# Shaping a minibinder for Galdieria replication factor A protein 3

One phenylalanine, on a loop near the start of Galdieria's replication factor A protein 3, sits where two helices of a 76-residue minibinder meet this target. Around it lie strands, more loops and a hydrophobic helical surface. Nothing here has been tested at the bench: the structures and binding effects all come from computation.

Target sequence: MTTVSALPTEKAPFVNGSTIRQYVGKKVFIAGKVISLREGTLLVQTSDQQQLQIFGSRCTVGEGVPILCLVFVSPNGTATEIQTFPAGNNFDLNLYEEVSKFCNGPFASLF

Starting binder: QEEEELEEAVEELVESYENSNDEVEDYKELREQIVMNAKAMLKMYKKMKKKKKMPKELKKLMKPMMKLILQVLKPQ

Computed backbone of the complex, before any changes:
């Protein structure tokens, strides 16, 4: 009966391939490079060099392009796309990885 | 010094985004989430800086976080 139908103020944390499974059922940011896009299924190499399948993608950018995705985390180690920002080659994935480690480390509660 | 410039730049972009009368923007939900994260970061940063209680590890986060926010919020 609980219709927590939108927690519009819930903040999406920045995660990586190693930590995303901790967020099943939640919205998160995940960044990486496009590996492939086939029939709405986006395969991403994450900032920590893991692979993630994102379903329902409307992404149109090509292989190797850095992207920032807002996704809903699924139970089986995959995710569903909410929106994907085509960050482009100037987007610093190493910078993103630093952020994701802090957001999921001992300082996570500060955010 | 660069950190303070980044903080000011983030503050300006967040304020501009929130004061915009134009709601129609590509990637609206994503950008709103970035703004929420930016505001949380700025509030924590100012609070800890004012009290001089910022751990070294958290200081290392500030520039990367601010740069990430700027990369998403700045016009192309």
């Amino acid at each position: 009966m609980t219709t927590v139908s939108a927690l519009p103020t819930e903040k999406a944390p920045f995660v990586n391939g190693s930590t995303i499974r901790q967020y099943v059922g939640k919205k998160v940011f995940i960044a990486g490079k496009v590996i492939s896009l086939r029939e709405g299924t986006l395969l991403v190499q994450t900032s920590d060099q893991q692979q993630l399948q994102i379903f329902g993608s409307r992404c149109t950018v090509g292989e190797g392009v850095p992207i920032l995705c807002l996704v809903f985390v699924s139970p089986n180690g995959t995710a569903t796309e909410i929106q994907t920002f085509p960050a482009g080659n100037n987007f610093d994935l190493n910078l993103y990885e630093e952020v994701s480690k802090f957001c999921n480390g001992p300082f996570a509660s500060l955010f | 010094q660069e950190e303070e410039e980044l903080e000011e730049a983030v503050e300006e972009l967040v304020e501009s985004y929130e004061n915009s009368n134009d709601e129609v923007e590509d990637y609206k939900e994503l950008r709103e989430q970035i703004v929420m994260n930016a505001k949380a970061m700025l509030k924590m940063y100012k609070k800890m800086k004012k009290k001089k209680k910022m751990p070294k590890e958290l200081k290392k986060l500030m520039k990367p976080m601010m740069k990430l926010i700027l990369q998403v919020l700045k016009p192309q």

Each variant is built on the best design so far and compared with it. Mutations are always in the binder, and the residues they contact are always the target's.

## Helix 2 and the surface around target Phe14

Q: Binder Asn37 touches Lys11 and Phe14 and hydrogen-bonds to the Ala12 backbone, Ala40 meets Lys11, and Gln76 grazes Phe85. What do N37V, A40E and Q76Y do?

A: Computed binding goes down. Val37 keeps its packing partners but cannot make the hydrogen bond, a likely cost. Glu40 forms no salt bridge with Lys11, and Tyr76 finds no lasting partner.

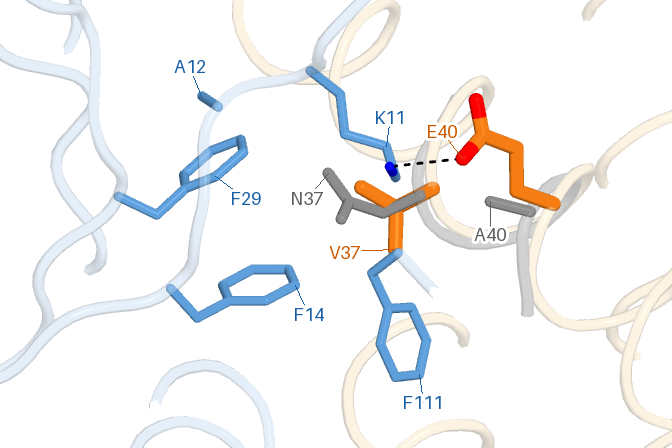
N37V and A40E near target Lys11, Ala12 and Phe14, with old side chains gray, new ones orange and target residues blue. Each close-up shows one of several predicted models, with close polar atoms joined by dashes; the description keeps to bonds found in a majority of the models.

Q: Binder Leu30 lies against Phe29, Leu68, Leu70, Gln83 and Phe85, while Ile34 touches Phe14 and Phe29. How do L30W and I34V fare?

A: They are predicted to impair binding. Trp30 adds a hydrogen bond to the target's Leu68 backbone but leaves Leu70, and Val34 falls short of Phe14. Crowding at 30 or lost reach at 34 could be responsible.

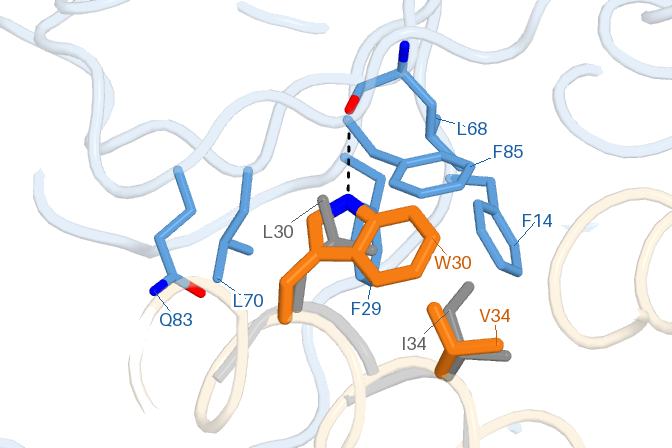
L30W and I34V beside target Phe14, Phe29, Leu68 and Phe85.

Q: What about I34W, E57F and Q76M, where Ile34 meets Phe14 and Phe29, Glu57 meets Phe107, and Gln76 skims Phe85?

A: The predicted effect is negative. Trp34 adds target Leu68, Phe57 adds Phe102 and Met76 settles on Phe85. However, binder Met41 loses Phe111 and Met65 loses Phe14, so the new bulk may disturb neighboring packing.

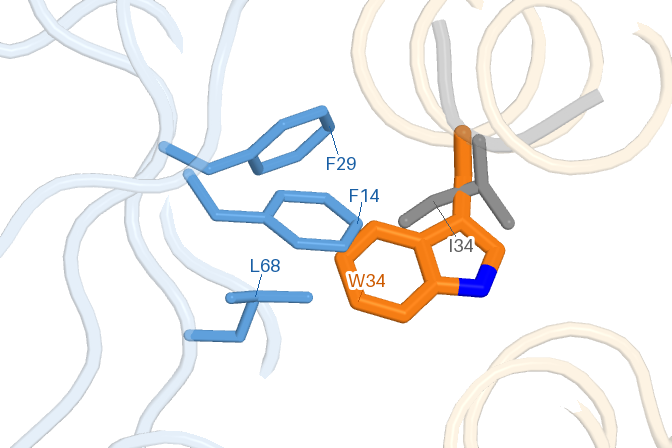
I34W among target Phe14, Phe29 and Leu68.

## The Lys11 loop and the target's helical face

Q: Binder Met36 rests on Lys11, Met48 on Leu110, and Leu61 on Val99, Phe102 and Phe111. What follows from M36V, M48L and L61A?

A: Computed binding hardly moves. Val36 and Leu48 make only glancing contacts, and Ala61 keeps just Phe102. The original long side chains seem dispensable.

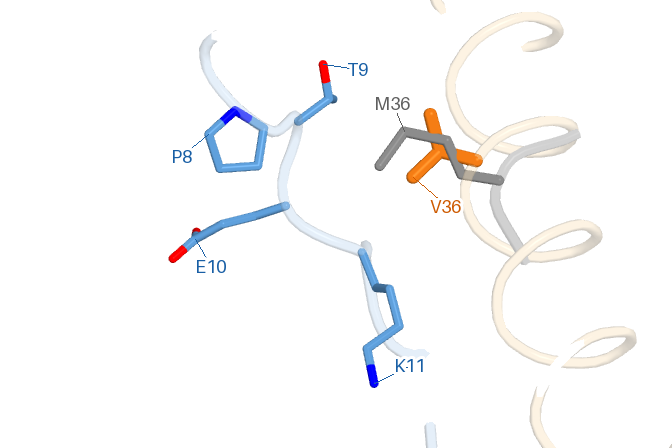
M36V alongside target Pro8, Thr9, Glu10 and Lys11.

Q: Binder Lys60 has no regular partner, and Pro64 touches Leu95. What happens with K60F and P64Y?

A: The prediction stays level. Phe60 remains unengaged and Tyr64 meets the same Leu95, so the rings apparently find little extra surface to cover.

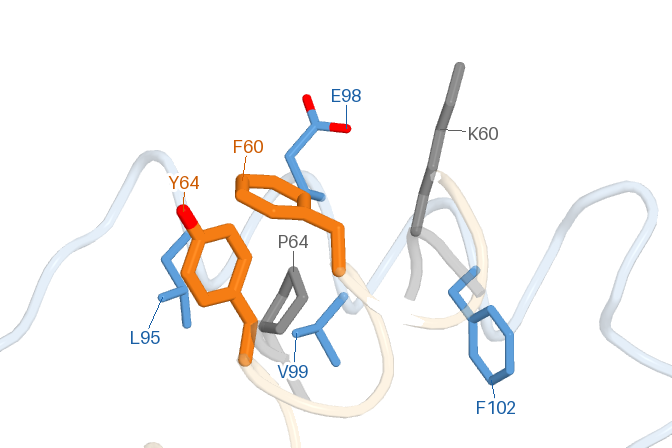
P64Y and K60F near target Leu95, Glu98, Val99 and Phe102.

## The Gln83 strand and its surroundings

Q: Binder Leu30 spans the patch from Phe29 to Phe85 and bonds through its backbone to Gln83, while Pro64 sits on Leu95. What comes of L30V and P64A?

A: Computed binding goes up, making this the best design so far. Val30 gives up target Leu68 and Leu70 but keeps the hydrogen bond, and binder Lys28 gains its own backbone bond to Gln83. A compact residue may let helix 2 seat better against the strand, although Glu29 loses its salt bridge to target Lys27. Ala64 still touches Leu95 and, being friendlier to a helix than proline, could also contribute.

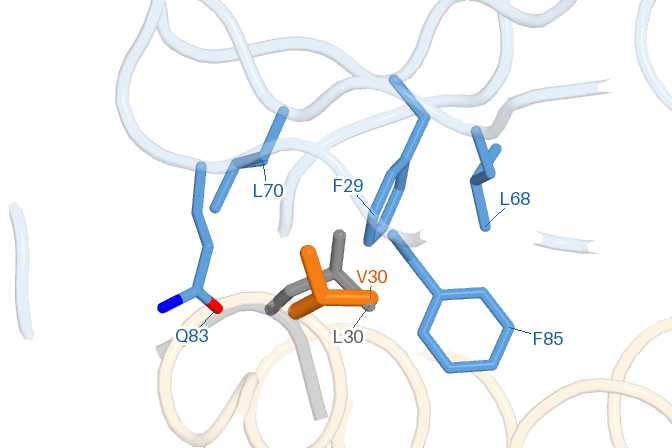
L30V facing target Phe29, Leu68, Leu70, Gln83 and Phe85.

Q: Binder Val30 now touches Phe29, Gln83 and Phe85, Asn37 bonds to Ala12, and Leu58 meets Phe102, Phe107 and Leu110. How do V30M, N37M and L58V compare?

A: Computed binding drops sharply. Met30 spreads across more of the strands, but binder Lys28 loses its bond to Gln83. Met37 cannot bond to Ala12, and Val58 retains only Phe107. Broader packing seems a poor trade for these backbone hydrogen bonds.

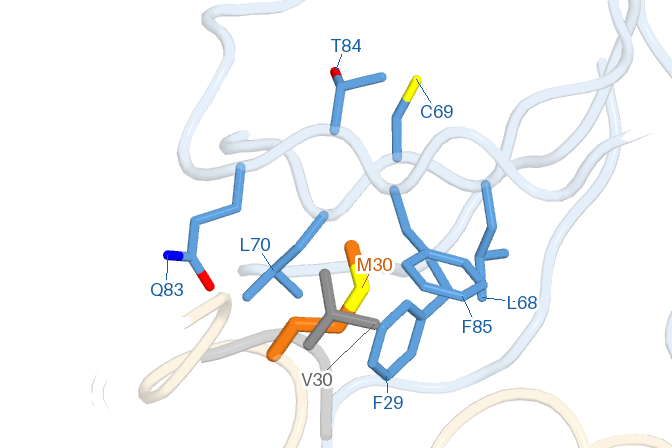
V30M beside target Phe29, Leu70, Gln83 and Phe85.

## Packing along both helices

Q: Binder Ile34 touches Phe14 and Phe29, and Met36 runs along Thr9 to Lys11. Leu58 and Leu61 share Phe102 and Phe107, also reaching Leu110 and Glu98, respectively. What do I34M, M36V, L58I and L61G do?

A: The set is predicted to improve binding and becomes the best design so far. Met34 and Ile58 each keep their phenylalanines, Val36 touches Glu10 and Lys11, and Gly61 merely brushes Phe102. Binder Gln33 gains a hydrogen bond to Lys27 while losing one to Ala12. Flexibility at 34 and less bulk at 61 may ease the fit, but no mutation can be credited alone.

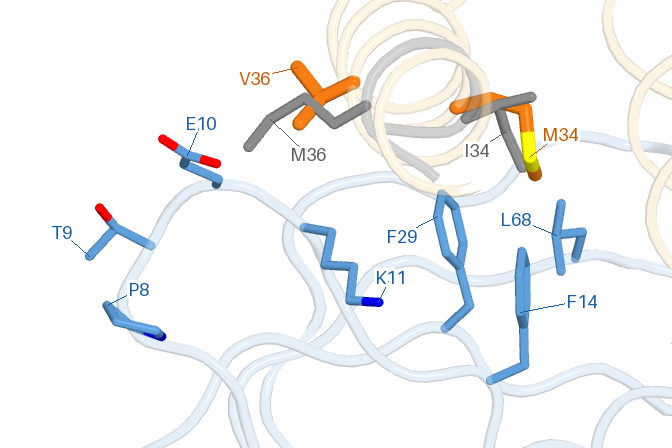
M36V and I34M near target Glu10, Lys11, Phe14 and Phe29.

Q: Binder Val36 meets Glu10 and Lys11, Met48 meets Leu110, and Leu68 nestles among Phe14, Phe91, Tyr96 and Val99. What is the effect of V36I, M48S and L68A?

A: In the prediction, it is negative. Ile36 shifts to Thr9, Ser48 loses contact, and Ala68 only grazes Leu95 and Val99. Emptying the aromatic pocket around position 68 is the likeliest cause.

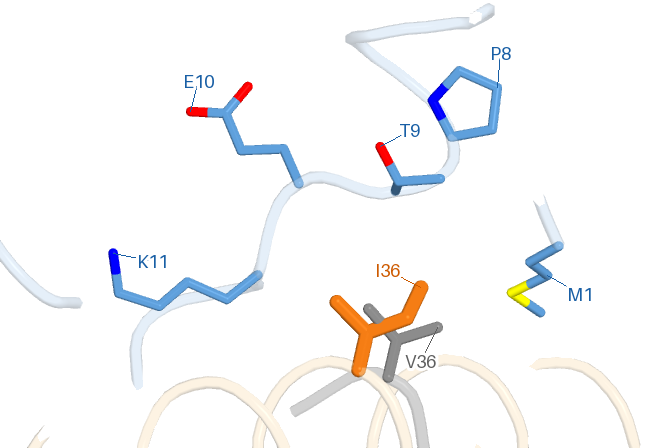
V36I beside target Pro8, Thr9, Glu10 and Lys11.

## The rims near target Gln83 and Glu98

Q: Binder Glu29 touches Ile82 and hydrogen-bonds to Gln83, Lys60 skims Glu98, and Ala64 rests on it. Where do E29Q, K60L and A64R lead?

A: Computed binding is about the same. Gln29 keeps the backbone bond to Gln83, Leu60 has no steady contact, and Arg64 forms a salt bridge with Glu98. Water may compete for that ion pair, limiting its value.

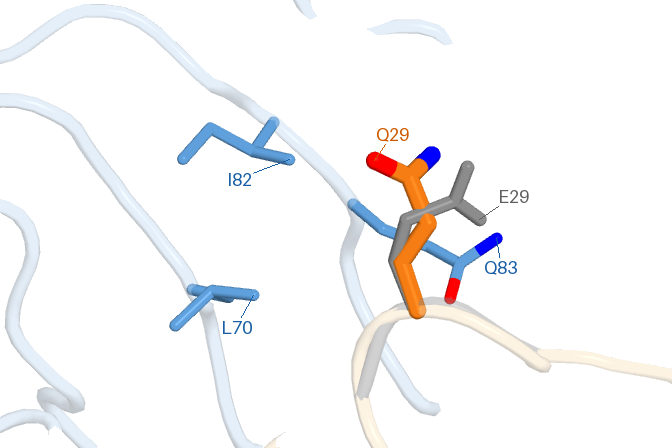
E29Q near target Leu70, Ile82 and Gln83.

Q: With binder Lys28 bonding through its backbone to Gln83 and Ala64 touching Glu98, what do K28A and A64G do?

A: They leave predicted binding essentially unchanged. Ala28 makes the same bond, which needs no lysine side chain. Gly64 lightly touches Leu95 and Val99, suggesting that this position asks for little.

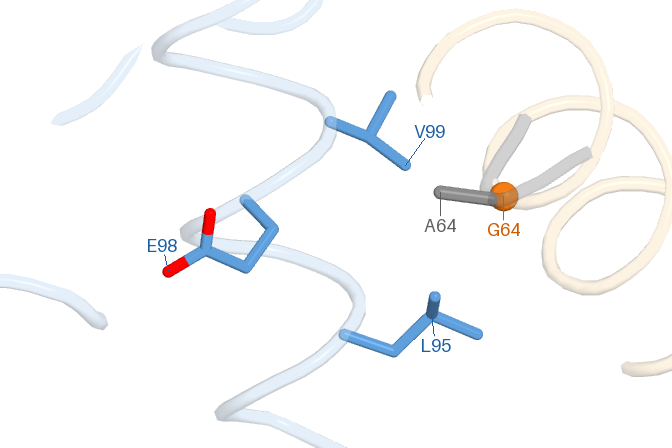
A64G opposite target Leu95, Glu98 and Val99.

## Aromatic and polar contacts across the site

Q: Binder Tyr27 lies along Gln83 to Pro86, Lys28 bonds to Gln83, and Asn37 bonds to Ala12 beside Lys11 and Phe14. How do Y27M, K28Y and N37F fare?

A: Computed binding falls. Met27 has no stable contact, Tyr28 only skims Gln83, and Phe37 meets Phe14 and Phe111 without the hydrogen bond. Losing the ring at 27 and the polar anchors probably outweighs the new aromatic contact.

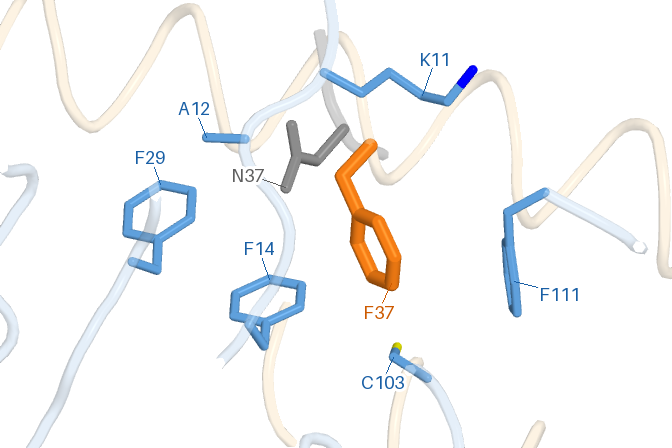
N37F among target Lys11, Ala12, Phe14 and Phe111.

Q: Binder Gln33 bonds to Lys27 and the Glu10 backbone while touching Ala12, Phe29 and Leu70. Val36 meets Glu10 and Lys11, and Glu57 meets Phe107. What about Q33E, V36A and E57Q?

A: The predicted effect is neutral. Glu33 makes a salt bridge with Lys27 and a hydrogen bond to the Ala12 backbone, apparently an even exchange. Ala36 grazes Lys11, and Gln57 keeps Phe107.

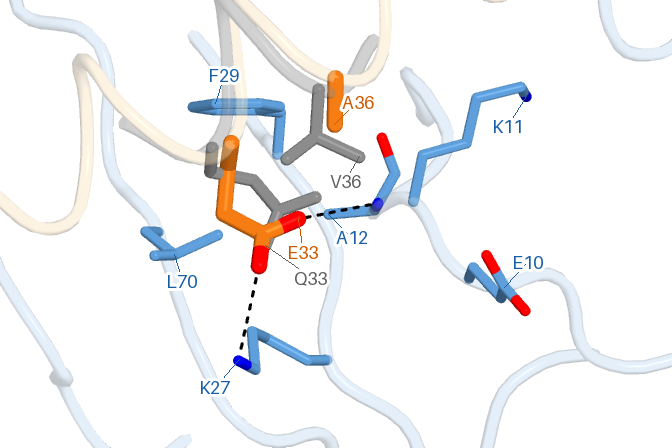
Q33E and V36A near target Glu10, Lys11, Ala12, Lys27 and Phe29.

Q: Binder Met34 touches Phe14 and Phe29, Met44 touches Leu110 and Phe111, and Lys67 rests on Leu95. What results from M34Q, M44H and K67L?

A: The trio is predicted to impair binding. Gln34 keeps both partners, but placing an amide between aromatic rings probably carries a cost in lost hydration. His44 bonds to the Leu110 backbone and leaves Phe111, while Leu67 scarcely reaches Leu95.

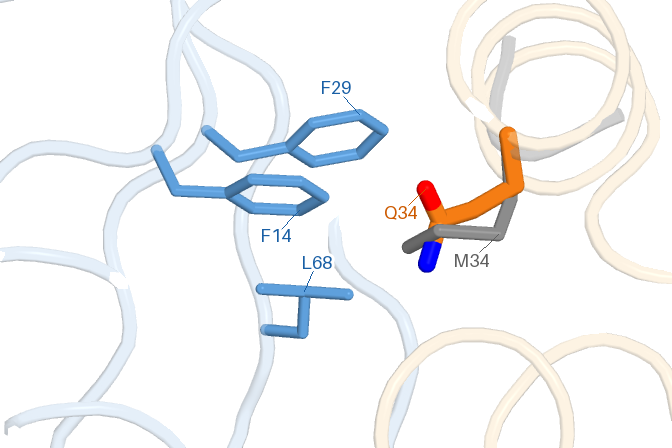
M34Q beside target Phe14, Phe29 and Leu68.

Q: Binder Tyr27 covers Gln83 to Pro86, Glu57 touches Phe107, and Met65 meets Phe14, Val99, Phe102 and Phe111. What happens with Y27F, E57I and M65Y?

A: Computed binding holds steady. Phe27 keeps all of tyrosine's partners, so the hydroxyl seems unnecessary. Ile57 stays on Phe107, and Tyr65 trades Val99 and Phe102 for Cys103.

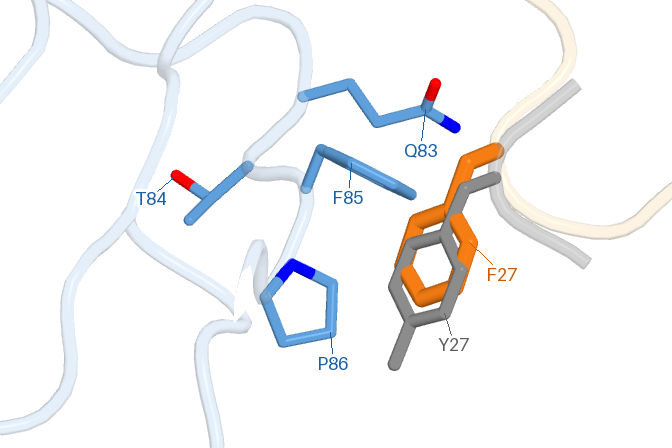
Y27F along target Gln83, Thr84, Phe85 and Pro86.

## Helix 2 from the strand to target Phe111

Q: Binder Val30 sits on Gln83 and Phe85, Met34 on Phe14 and Phe29, and Gly61 just brushes Phe102. What do V30L, M34P and G61L bring?

A: The predicted effect is strongly negative. Leu61 gains Phe107, but Leu30 loses Phe85, Pro34 swaps Phe14 for Phe85, and binder Tyr27 comes away from Gln83, Thr84 and Phe85. Proline lacks the backbone NH that a helix needs and may distort helix 2, while both leucines restore bulk removed earlier.

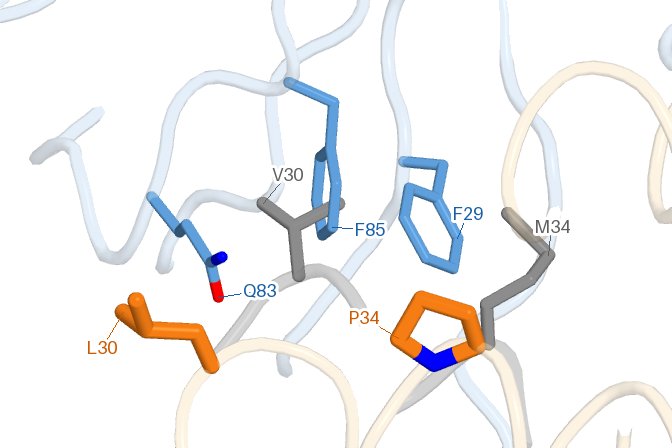
V30L and M34P near target Phe29, Gln83 and Phe85, with the earlier binder overlaid on the new pose.

Q: Binder Glu7 and Glu25 have no steady partners, while Met44 touches Leu110 and Phe111. How do E7A, E25D and M44A fare?

A: Computed binding goes up, and all three are kept. Ala7 and Asp25 make no lasting contact, and Ala44 retains Phe111. Binder Met41 now reaches Phe111 too, Asp26 gains a backbone bond to Gln83, and Met48 leaves Leu110. Alanine may make room at 44, or Asp25 may reshape its loop; this variant cannot separate the two.

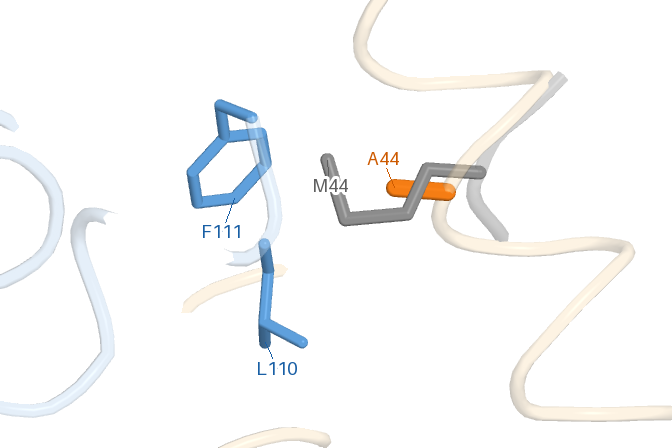
M44A next to target Leu110 and Phe111.

## The complete interface

That variant is the best overall, carrying E7A, E25D, L30V, I34M, M36V, M44A, L58I, L61G and P64A. Its predicted binding is far better than the starting design's, and its interface is modelled with confidence.

Final binder: QEEEELAEAVEELVESYENSNDEVDDYKEVREQMVVNAKAMLKAYKKMKKKKKMPKEIKKGMKAMMKLILQVLKPQ

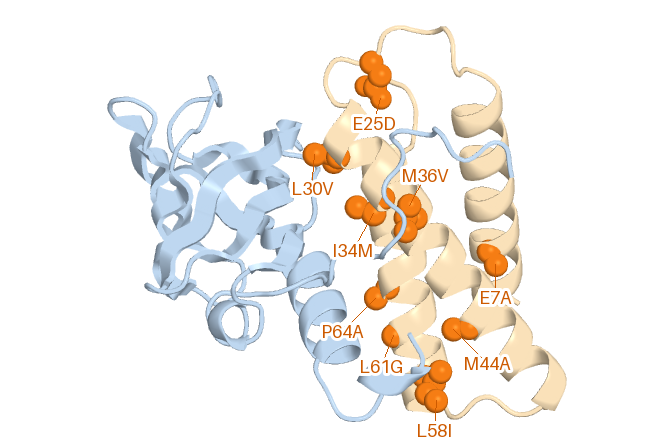
The final complex, with the target pale blue, the binder pale orange and side chains that differ from the start as orange spheres.

## What this target wants

Since mutations came in groups, each preference is an inference. At the strand, the predictions favor an aromatic ring at binder position 27, a compact valine at 30, and backbone hydrogen bonds from 26 and 28 to 30 onto target Gln83. They favor glutamine or glutamate at 33, beside target Lys27, and asparagine at 37 for the target's Ala12 backbone. Every variant replacing that asparagine lowers computed binding.

The hydrophobic center appears to suit methionine at binder position 34, against target Phe14 and Phe29, and leucine at 68, in the aromatic pocket. Methionine or tyrosine at 65 and isoleucine at 58 cover the target's nearby phenylalanines. Small side chains fit at 36, 44 and 61, while 57 and 64 tolerate variety.

The predictions argue against bulk at 30, against proline, tryptophan or a polar residue at 34, and against shrinking 68. Above all, they favor preserving the hydrogen bonds at target Gln83 and Ala12 over adding more hydrophobic contact.